# An antibody against an SIS domain-containing protein, one substitution round at a time

The most distinctive residue at this site is a helical lysine, with the antibody's tyrosines along its side chain and a glutamate at its charged tip. It belongs to an SIS domain-containing protein from Candidatus Coproplasma, of which the sequence here may be just one domain. All structures and binding effects below are computed rather than measured.

Target: MENKSKAESYIGFCLRARKITLGTGAVDCLKRGVCLIIVCSTGSQNCFSLAQKFARRHSCPLMVCHCGLGRAVNKPGCKIAAVTDFQLAKAIVGAADENFELYAGGIN

Starting antibody Fv: VH: QVQLVQSGAEVKKPGASVKVSCKASGYTFGDSAISWVRQAPGQGIEWMGWIFAETGKTNYAQKVQGRVTMTTDRSTSTAYMDLRSLRSDDTAVYYCARGHRVTKSDDEPRPNMLVWGQGTTVTVSS VL: DVVMTQSPLSLPVTLGQPASISCRSSQSVVYGDEYNFLNWFQQRPGQSPRRLIYKASNRDSGVPDRFSGSGSGTDFTLKISRVEAEDVGFYYCMQSLQHPKTFGGGTKVEIK

The predicted pose of the binder on its target:
């Protein structure tokens, strides 16, 4: 079993609490409450551009997952996720590391 | 033990190009971003961009956009930074840096830019 | 871009005495009123930079405990409690909250 970082553990809490939305289509439909966008480093350039658009739309941080986002969220092939709880998003951003890199902290 | 070993010093004329290499050892190449920074003589450090070794995806600082190309060769665990149309103010020491995933459990997160190469001096003069 | 301003630019110190370096950012580098994405690097003469402190106050592994970081928001301090000969060199702050990452201009620490 792989060691889980703090960020992965908090993502697990988001899954159990249903405070995370998975996939570009579902995330695109969110109107409010988005507190963090996470994009997988294996996503296309278009995927990365879309994640930046989502983060700007919601004025929230953007993080890059280098260790396979699909594994972290237990959904193979997932390239984008949105965390919809501020305290959990804050914990994930605070746990930024080499596998979950903060790309941009959002607008102050 | 993770190490990043860079290519040797270069002397170039204005308008030329330089390609700096950064070979990784003791670490799985491609599971983290490789950042490039530079330090002009007597100046601070300037971030130039990063490349994800796994996908080749890049993001460049706006100041060098259009003149820089970052690539990787996974078979040799080597990252490259190619800077074109050199000017005298490109004279600097160029560094590569990356994160390193610890295999043991660790309570504290370890952000990127933990491991740095030894630096490559590039001098641009007429 | 977030501008990082260090002071002093040059800091002559006596061996065994404390040293203090200031770093100010042009905008807040705190997230969630808690996490300060501010890093400190040491560059000894002829060597590459080495990270000392991340997230304002956390020492990297192997960094002596005479180094400490403090501050929040826009104002940060690196302290060396008792300067040793090996501490000579340049010190840089870096913010990693906003893209692109930006460094301060550096502070040269030297022995009187």
């Amino acid at each position: 079993m792989e060691n889980k970082s703090k960020a992965e553990s908090y993502i697990g809490f988001c899954l159990r609490a249903r405070k995370i939305t998975l996939g570009t289509g579902a995330v695109d439909c969110l109107k409010r409450g988005v507190c963090l966008i996470i994009v997988c480093s294996t996503g296309s350039q278009n995927c990365f551009s879309l994640a930046q658009k989502f983060a700007r739309r919601h004025s929230c941080p953007l993080m890059v997952c280098h260790c396979g986002l699909g594994r972290a969220v237990n959904k193979p092939g997932c390239k984008i996720a949105a965390v919809t709880d501020f305290q959990l998003a804050k914990a994930i951003v605070g746990a930024a590391d080499e596998n979950f890199e903060l790309y941009a902290g959002g607008i102050n | 033990q993770v190490q990043l070993v860079q290519s040797g010093a270069e002397v170039k004329k204005p308008g030329a190009s330089v390609k700096v290499s950064c070979k990784a050892s003791g670490y799985t190449f491609g599971d983290s971003a490789i950042s490039w920074v530079r330090q002009a003589p007597g100046q601070g450090i300037e971030w130039m961009g990063w490349i994800f070794a796994e996908t080749g995806k890049t993001n460049y600082a706006q100041k060098v956009q259009g003149r820089v190309t970052m690539t990787t060769d996974r078979s040799t665990s080597t990252a490259y930074m190619d800077l074109r149309s050199l000017r005298s103010d490109d004279t600097a020491v160029y560094y590569c840096a990356r994160g390193h995933r610890v295999t043991k459990s660790d309570d504290e997160p370890r952000p990127n830019m933990l491991v740095w190469g030894q630096g490559t001096t590039v001098t641009v003069s007429s | 871009d977030v501008v990082m301003t260090q002071s002093p630019l040059s800091l002559p110190v006596t061996l065994g005495q404390p040293a203090s370096i200031s770093c100010r950012s042009s905008q807040s580098v705190v997230y969630g009123d808690e996490y300060n994405f501010l890093n400190w690097f040491q560059q000894r003469p002829g060597q590459s930079p080495r990270r000392l402190i991340y997230k304002a106050s956390n020492r990297d592994s192997g960094v002596p405990d005479r180094f400490s970081g403090s501050g929040s928001g826009t104002d940060f301090t690196l302290k060396i409690s008792r300067v040793e000969a090996e501490d000579v060199g340049f010190y840089y702050c870096m913010q990693s909250l906003q893209h692109p990452k930006t460094f301060g201009g550096g502070t040269k620490v030297e022995i009187k």

Heavy- and light-chain residues carry the prefixes H: and L:, and unprefixed residues are the target's. Numbering is sequential along each chain. Each round is compared with the parent sequence, meaning the best design so far.

## The heavy-chain loops and CDR-L1

Round 1 puts methionine in place of H:Lys57 in CDR-H2, and predicted binding is flat against the parent sequence. Lysine only grazes the stretch from Ser41 to Gln45, whereas methionine rests against Gln45 and Phe48. A flexible, nonpolar side chain suits that aromatic neighbour, but L:Gln98 loses its hydrogen bond to the Gly106 backbone. The substitution is not kept.

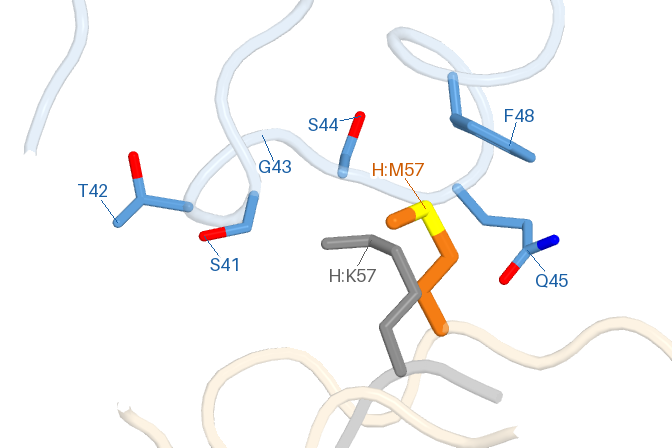
Methionine in place of H:Lys57 near Ser41 to Gln45 and Phe48, with the old side chain gray, the new one orange and target residues blue. Throughout, dashed lines are the polar contacts of just the one model drawn; the description keeps to bonds found in a majority of the models.

In round 2, glutamate in place of H:Val102 in CDR-H3 produces looser predicted binding than the parent sequence. Valine skims Glu98, and glutamate only brushes Asn3. The backbone hydrogen bond between H:Arg110 and Glu98 disappears, as does the L:Gln98 bond. Both also vanish in variants that hold level, so the contacts leave this drop unexplained. Valine stays.

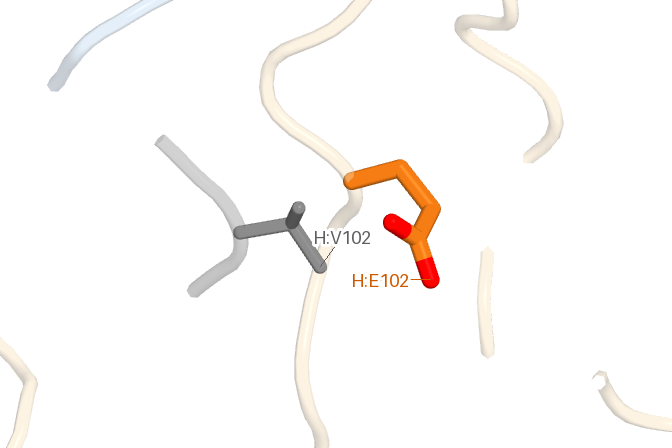
Glutamate in place of H:Val102, with no target residue close enough to draw.

Round 3's sequence, containing valine in place of L:Gly32 in CDR-L1, is predicted to bind about as tightly as the parent. Glycine's backbone hydrogen bond to Lys90, the helical lysine, gives way to side-chain contact with Phe86 and Lys90. The H:Arg110 and L:Gln98 bonds go too. The trade appears even, and glycine stays.

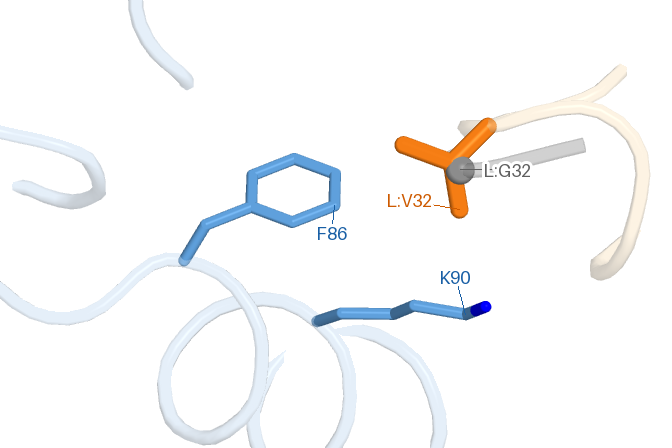
Valine in place of L:Gly32, beside Phe86 and Lys90.

Round 4 combines glutamine in place of H:Thr55, isoleucine in place of both H:Asn59 and H:Pro109, and threonine in place of L:Gln98. By the model's reckoning, this is a weaker binder than the parent. H:Gln55 adds a hydrogen bond to the Thr42 backbone. H:Ile59 touches Phe48 and Tyr103 but cannot keep asparagine's hydrogen bond to that tyrosine. H:Ile109 meets Asn3, leaving proline's seat on Ala95 and Asp97, and L:Thr98 lacks the Gly106 bond. Blame cannot be assigned to any one substitution, and none is kept.

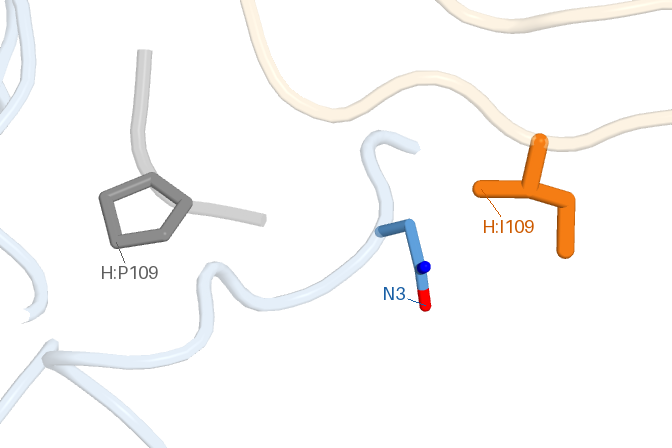
Isoleucine in place of H:Pro109 near Asn3, with the old binder laid onto the new pose.

In round 5, aspartate in place of H:Pro109 likely makes the antibody a much looser binder. It forms a salt bridge with Lys6 but gives up Ala95 and Asp97. H:Asn59 also loses its close fit against Tyr103, and the H:Arg110 and L:Gln98 bonds break. Proline's ring restricts the backbone, so it may hold CDR-H3 in a shape worth more than an added charge pair. Proline stays.

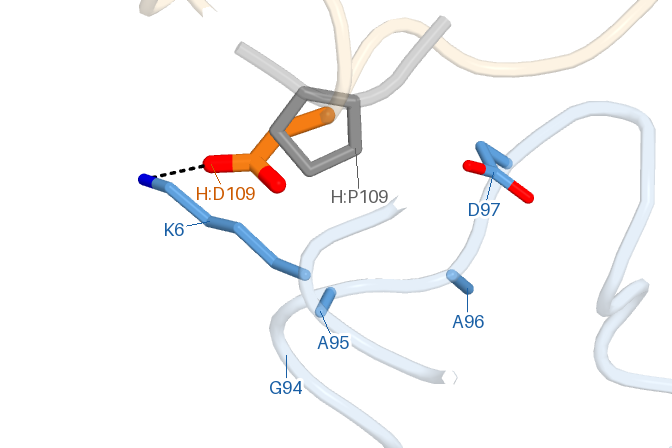
Aspartate in place of H:Pro109, with Lys6 and Gly94 to Asp97.

For round 6, alanine in place of L:Gly32, the predicted outcome is essentially no change in affinity. Like valine, alanine swaps the backbone hydrogen bond for contact with Lys90, though it falls short of Phe86. Elsewhere, H:Thr55 gains a bond to the Ser41 backbone and L:Gln98 loses its own. The position seems tolerant of small nonpolar residues, and the parent is unchanged.

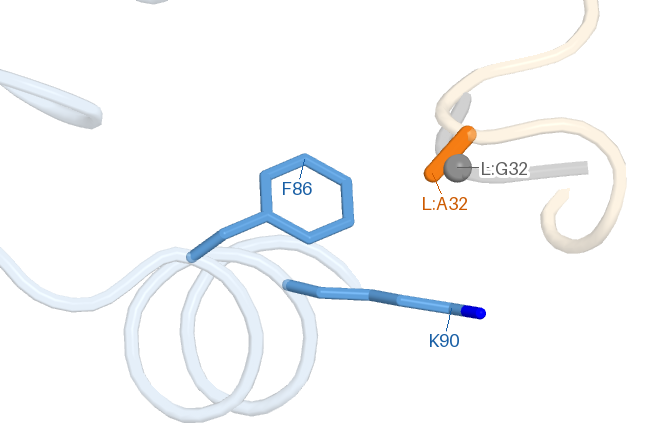
Alanine in place of L:Gly32, near Phe86 and Lys90.

## CDR-H2 and the Lys90 helix

Round 7 brings serine in place of H:Thr55, glycine in place of L:Ser28, methionine in place of L:Glu34 and leucine in place of L:Phe37. Predicted binding is sharply down. No reliable pose emerges, so only the old contacts can guide an explanation. Methionine cannot reproduce glutamate's salt bridge with Lys90, and leucine offers less surface than phenylalanine to Val93 and Leu102. Either could matter, but neither is isolated. The set is discarded.

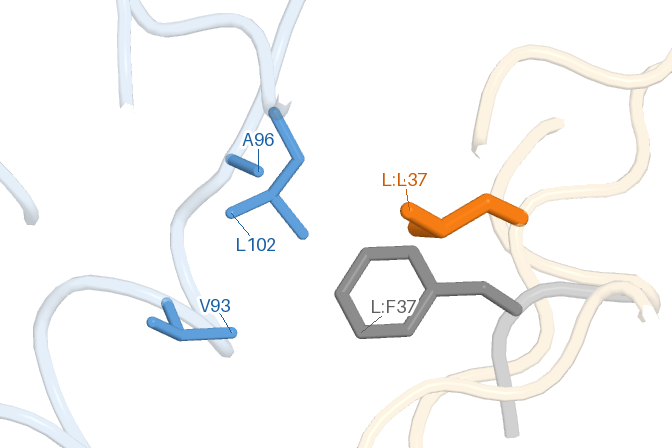
Leucine in place of L:Phe37, with Val93, Ala96 and Leu102.

Round 8 has serine in place of H:Thr55, methionine in place of H:Lys57, valine in place of H:Lys104 and alanine in place of L:Gly32. Compared with the parent, these produce tighter predicted binding. H:Ser55 keeps the Thr42 contact and hydrogen-bonds to the Ser41 backbone, while H:Met57 lies against Ser41, Gly43 and Phe48. L:Ala32 meets Lys90. H:Val104 has no lasting contact, where lysine only brushed Asn3.

Elsewhere, L:Phe37 and L:Lys55 engage Ala96 and L:Arg51 pairs with Glu98, while H:Pro109 leaves Ala95 and the H:Arg110 and L:Gln98 bonds lapse. The methionine and alanine are each neutral alone and the other two are never tested singly, so credit belongs to the combination. All four enter the parent sequence.

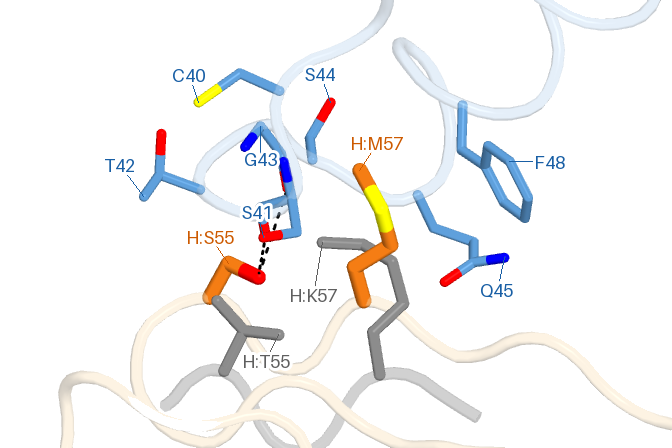
Methionine in place of H:Lys57 and serine in place of H:Thr55, along Cys40 to Gln45 and Phe48.

The round 9 sequence, with asparagine in place of H:Phe52 in CDR-H2, is predicted to bind more tightly. Phenylalanine simply leans on Ser41 and Thr42. Asparagine stays against Ser41 and hydrogen-bonds to both it and the His66 backbone, which suggests this polar spot prefers a small amide to a ring. H:Ala33 now touches His66, H:Trp50 touches Ser41 and H:Asn59 bonds to Tyr103, though some contacts lapse, including the L:Arg51 salt bridge. Asparagine is carried forward.

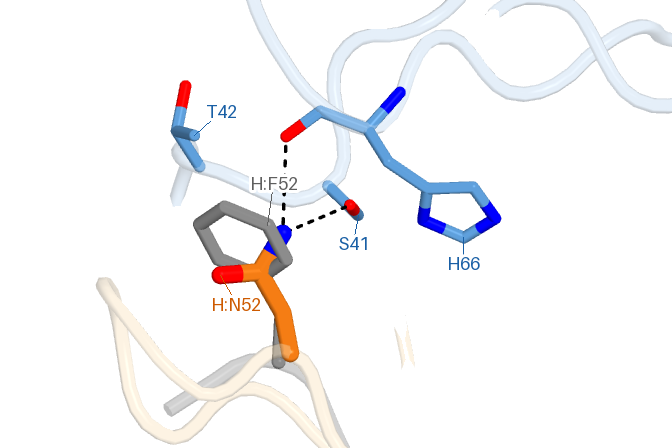
Asparagine in place of H:Phe52, with Ser41, Thr42 and His66.

## CDR-H3 and the light-chain loops

Round 10 revisits glutamate in place of H:Val102, and by the model's reckoning the variant is about as good a binder as the parent. Neither side chain holds a target contact, although H:Trp50 gains a hydrogen bond to Glu101 and H:Leu114 meets Glu98. The penalty in round 2 apparently depends on the surrounding sequence. Valine stays.

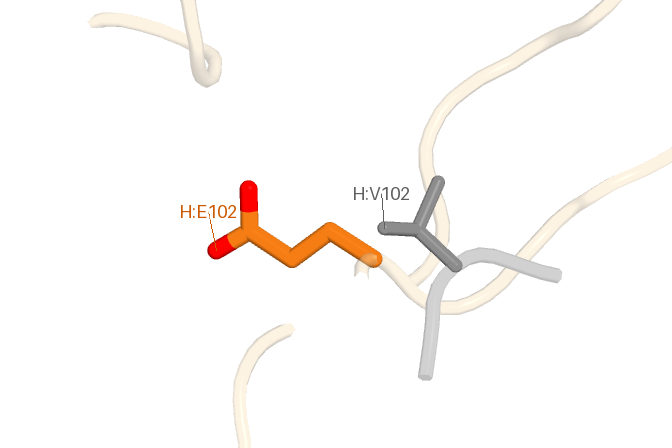
Glutamate in place of H:Val102, again with no target residue near enough to show.

In round 11, asparagine in place of L:Gln98 in CDR-L3 likely leaves binding neither tighter nor looser. The shorter amide only skims Tyr103 to Gly106 and misses the Gly106 bond, which comes and goes between models anyway. L:His99 gains a backbone hydrogen bond with Tyr103 as H:Asn59 lets go of that residue, perhaps balancing out. Glutamine stays.

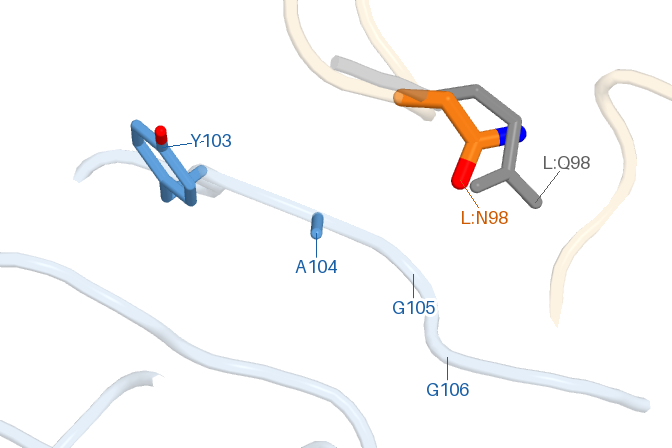
Asparagine in place of L:Gln98, alongside Tyr103 to Gly106.

For round 12, aspartate in place of L:Tyr35 in CDR-L1, the predicted outcome is a loss of affinity. Tyrosine covers Lys90 and Gly94, while aspartate hardly reaches Gly94 and forms no salt bridge with Lys90. A broad ring probably suits the lysine's hydrocarbon stem and the flat patch at the glycine better than a short acid does. Tyrosine stays.

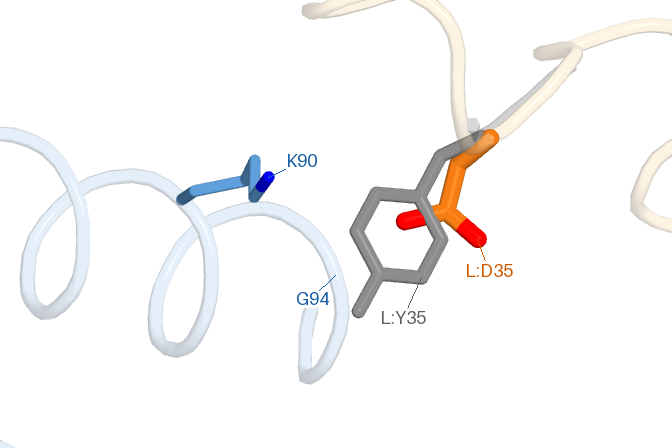
Aspartate in place of L:Tyr35, near Lys90 and Gly94.

Round 13 puts valine in place of L:Ser96 in CDR-L3, and predicted binding is flat. Both side chains make only glancing contact with Leu102, so the added nonpolar bulk seems to find little to cover. The L:Arg51 salt bridge with Glu98 returns without clear benefit. Serine stays.

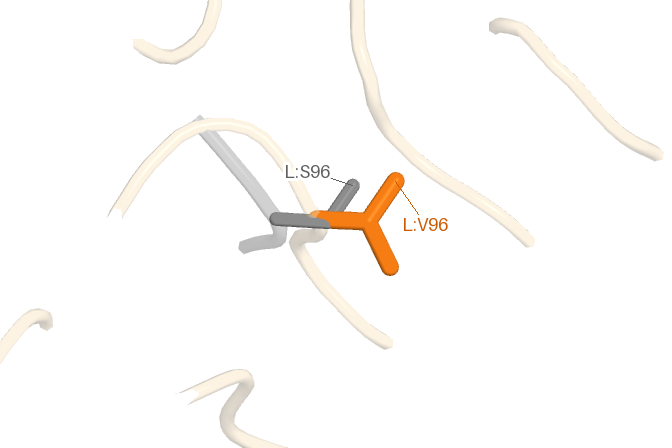
Valine in place of L:Ser96, with no target residue within drawing range.

## The His66 patch and the target's C-terminal stretch

In round 14, glutamine in place of H:Trp50 in CDR-H2 produces far looser predicted binding. Tryptophan spans Ser41, Val64 and His66, and glutamine trades all that for a hydrogen bond to Glu101. H:Asn52 loses its bond to His66, and H:Asn59 loses its bond to Tyr103 while gaining contact with Phe48. The large indole ring plausibly both fills this patch and helps position its neighbours. Tryptophan stays.

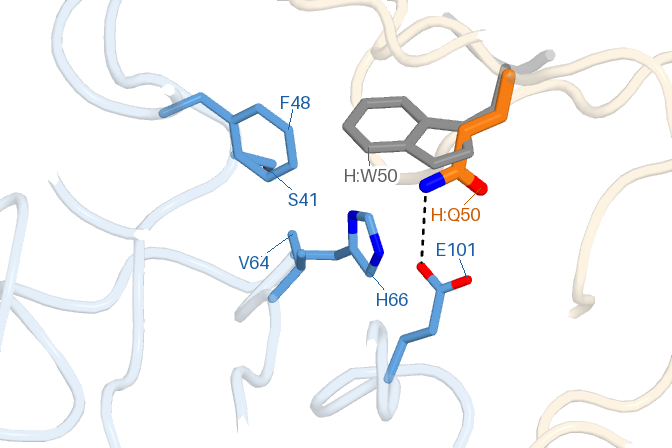
Glutamine in place of H:Trp50, with Ser41, Phe48, Val64, His66 and Glu101.

The round 15 sequence contains aspartate in place of H:Ser55, lysine in place of H:Asp106, tyrosine in place of L:Phe37 and arginine in place of L:Leu97. It is predicted to bind much more loosely. The model cannot place it with confidence, so its contacts are unknown. New charges arrive where the parent meets Ser41, Thr42 and Gly105, and a hydroxyl joins the ring facing nonpolar Val93 and Leu102. Any of these, or the charge reversal in CDR-H3, could be responsible. None is kept.

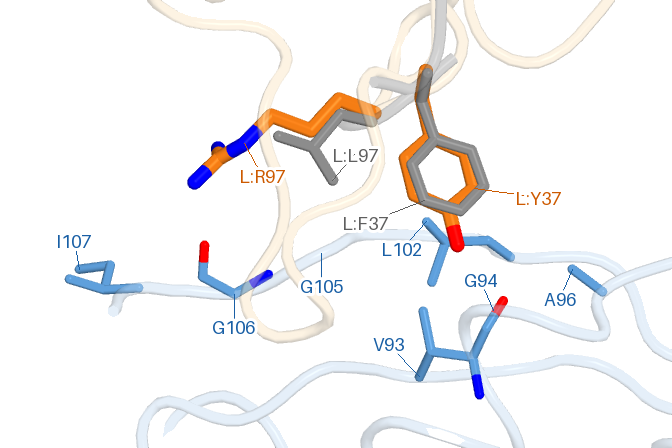
Tyrosine in place of L:Phe37 and arginine in place of L:Leu97, laid onto the parent's pose near Val93, Gly94, Ala96, Leu102 and Gly105 to Ile107.

Round 16 tries tyrosine in place of L:Leu97 in CDR-L3, which by the model's reckoning is a stronger binder than the parent. Leucine touches Gly105 and pairs with it backbone to backbone. Tyrosine keeps both interactions, extends to Leu102 and Asn108, and adds hydrogen bonds to Asn108 and the Gly105 backbone. A ring with a polar tip appears well matched to this mixed surface. L:Ser28 also meets Asn108, L:Gln98 meets Ala104 and the L:Arg51 salt bridge re-forms. Tyrosine is kept.

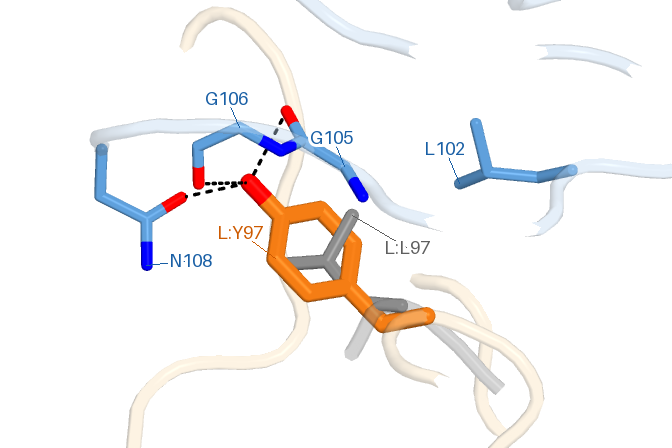
Tyrosine in place of L:Leu97, with Leu102, Gly105, Gly106 and Asn108.

## The whole interface

The best design overall is the round 16 variant, carrying H:Asn52, H:Ser55, H:Met57, H:Val104, L:Ala32 and L:Tyr97. It is predicted to bind far better than the starting antibody, with a confidently modelled interface.

Final antibody Fv: VH: QVQLVQSGAEVKKPGASVKVSCKASGYTFGDSAISWVRQAPGQGIEWMGWINAESGMTNYAQKVQGRVTMTTDRSTSTAYMDLRSLRSDDTAVYYCARGHRVTVSDDEPRPNMLVWGQGTTVTVSS VL: DVVMTQSPLSLPVTLGQPASISCRSSQSVVYADEYNFLNWFQQRPGQSPRRLIYKASNRDSGVPDRFSGSGSGTDFTLKISRVEAEDVGFYYCMQSYQHPKTFGGGTKVEIK

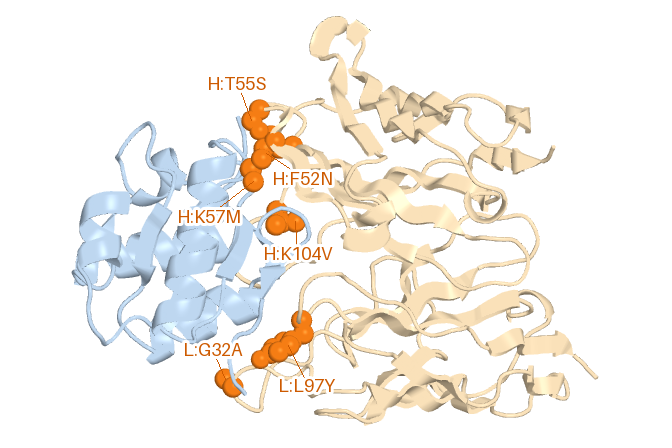
The final complex, with the target pale blue, the binder pale orange and side chains that differ from the start as orange spheres.

Around Ser41, Val64 and His66, the predictions favor a large aromatic at H:50 beside a small hydrogen-bonding amide at H:52. Serine at H:55 and methionine at H:57 fit along Ser41 to Phe48, though their benefit appears only within a combination.

On the Lys90 helix, they favor tyrosine at L:35. The neighbouring L:Tyr31, L:Glu34 and L:Phe37 supply further aromatic cover and the salt bridge, but are not tested individually. Along Leu102 to Asn108, they favor tyrosine at L:97, with L:His99 and H:Asn59 hydrogen-bonding to Tyr103. L:32, L:96 and L:98 tolerate the modest changes tried.

The predictions argue against shrinking H:Trp50 or L:Tyr35 to polar residues, and against giving up H:Pro109 for a charge pair. At this site, a new hydrogen bond or salt bridge appears unlikely to repay the loss of a well-seated ring unless, like H:Asn52, the replacement also stays snug against the target.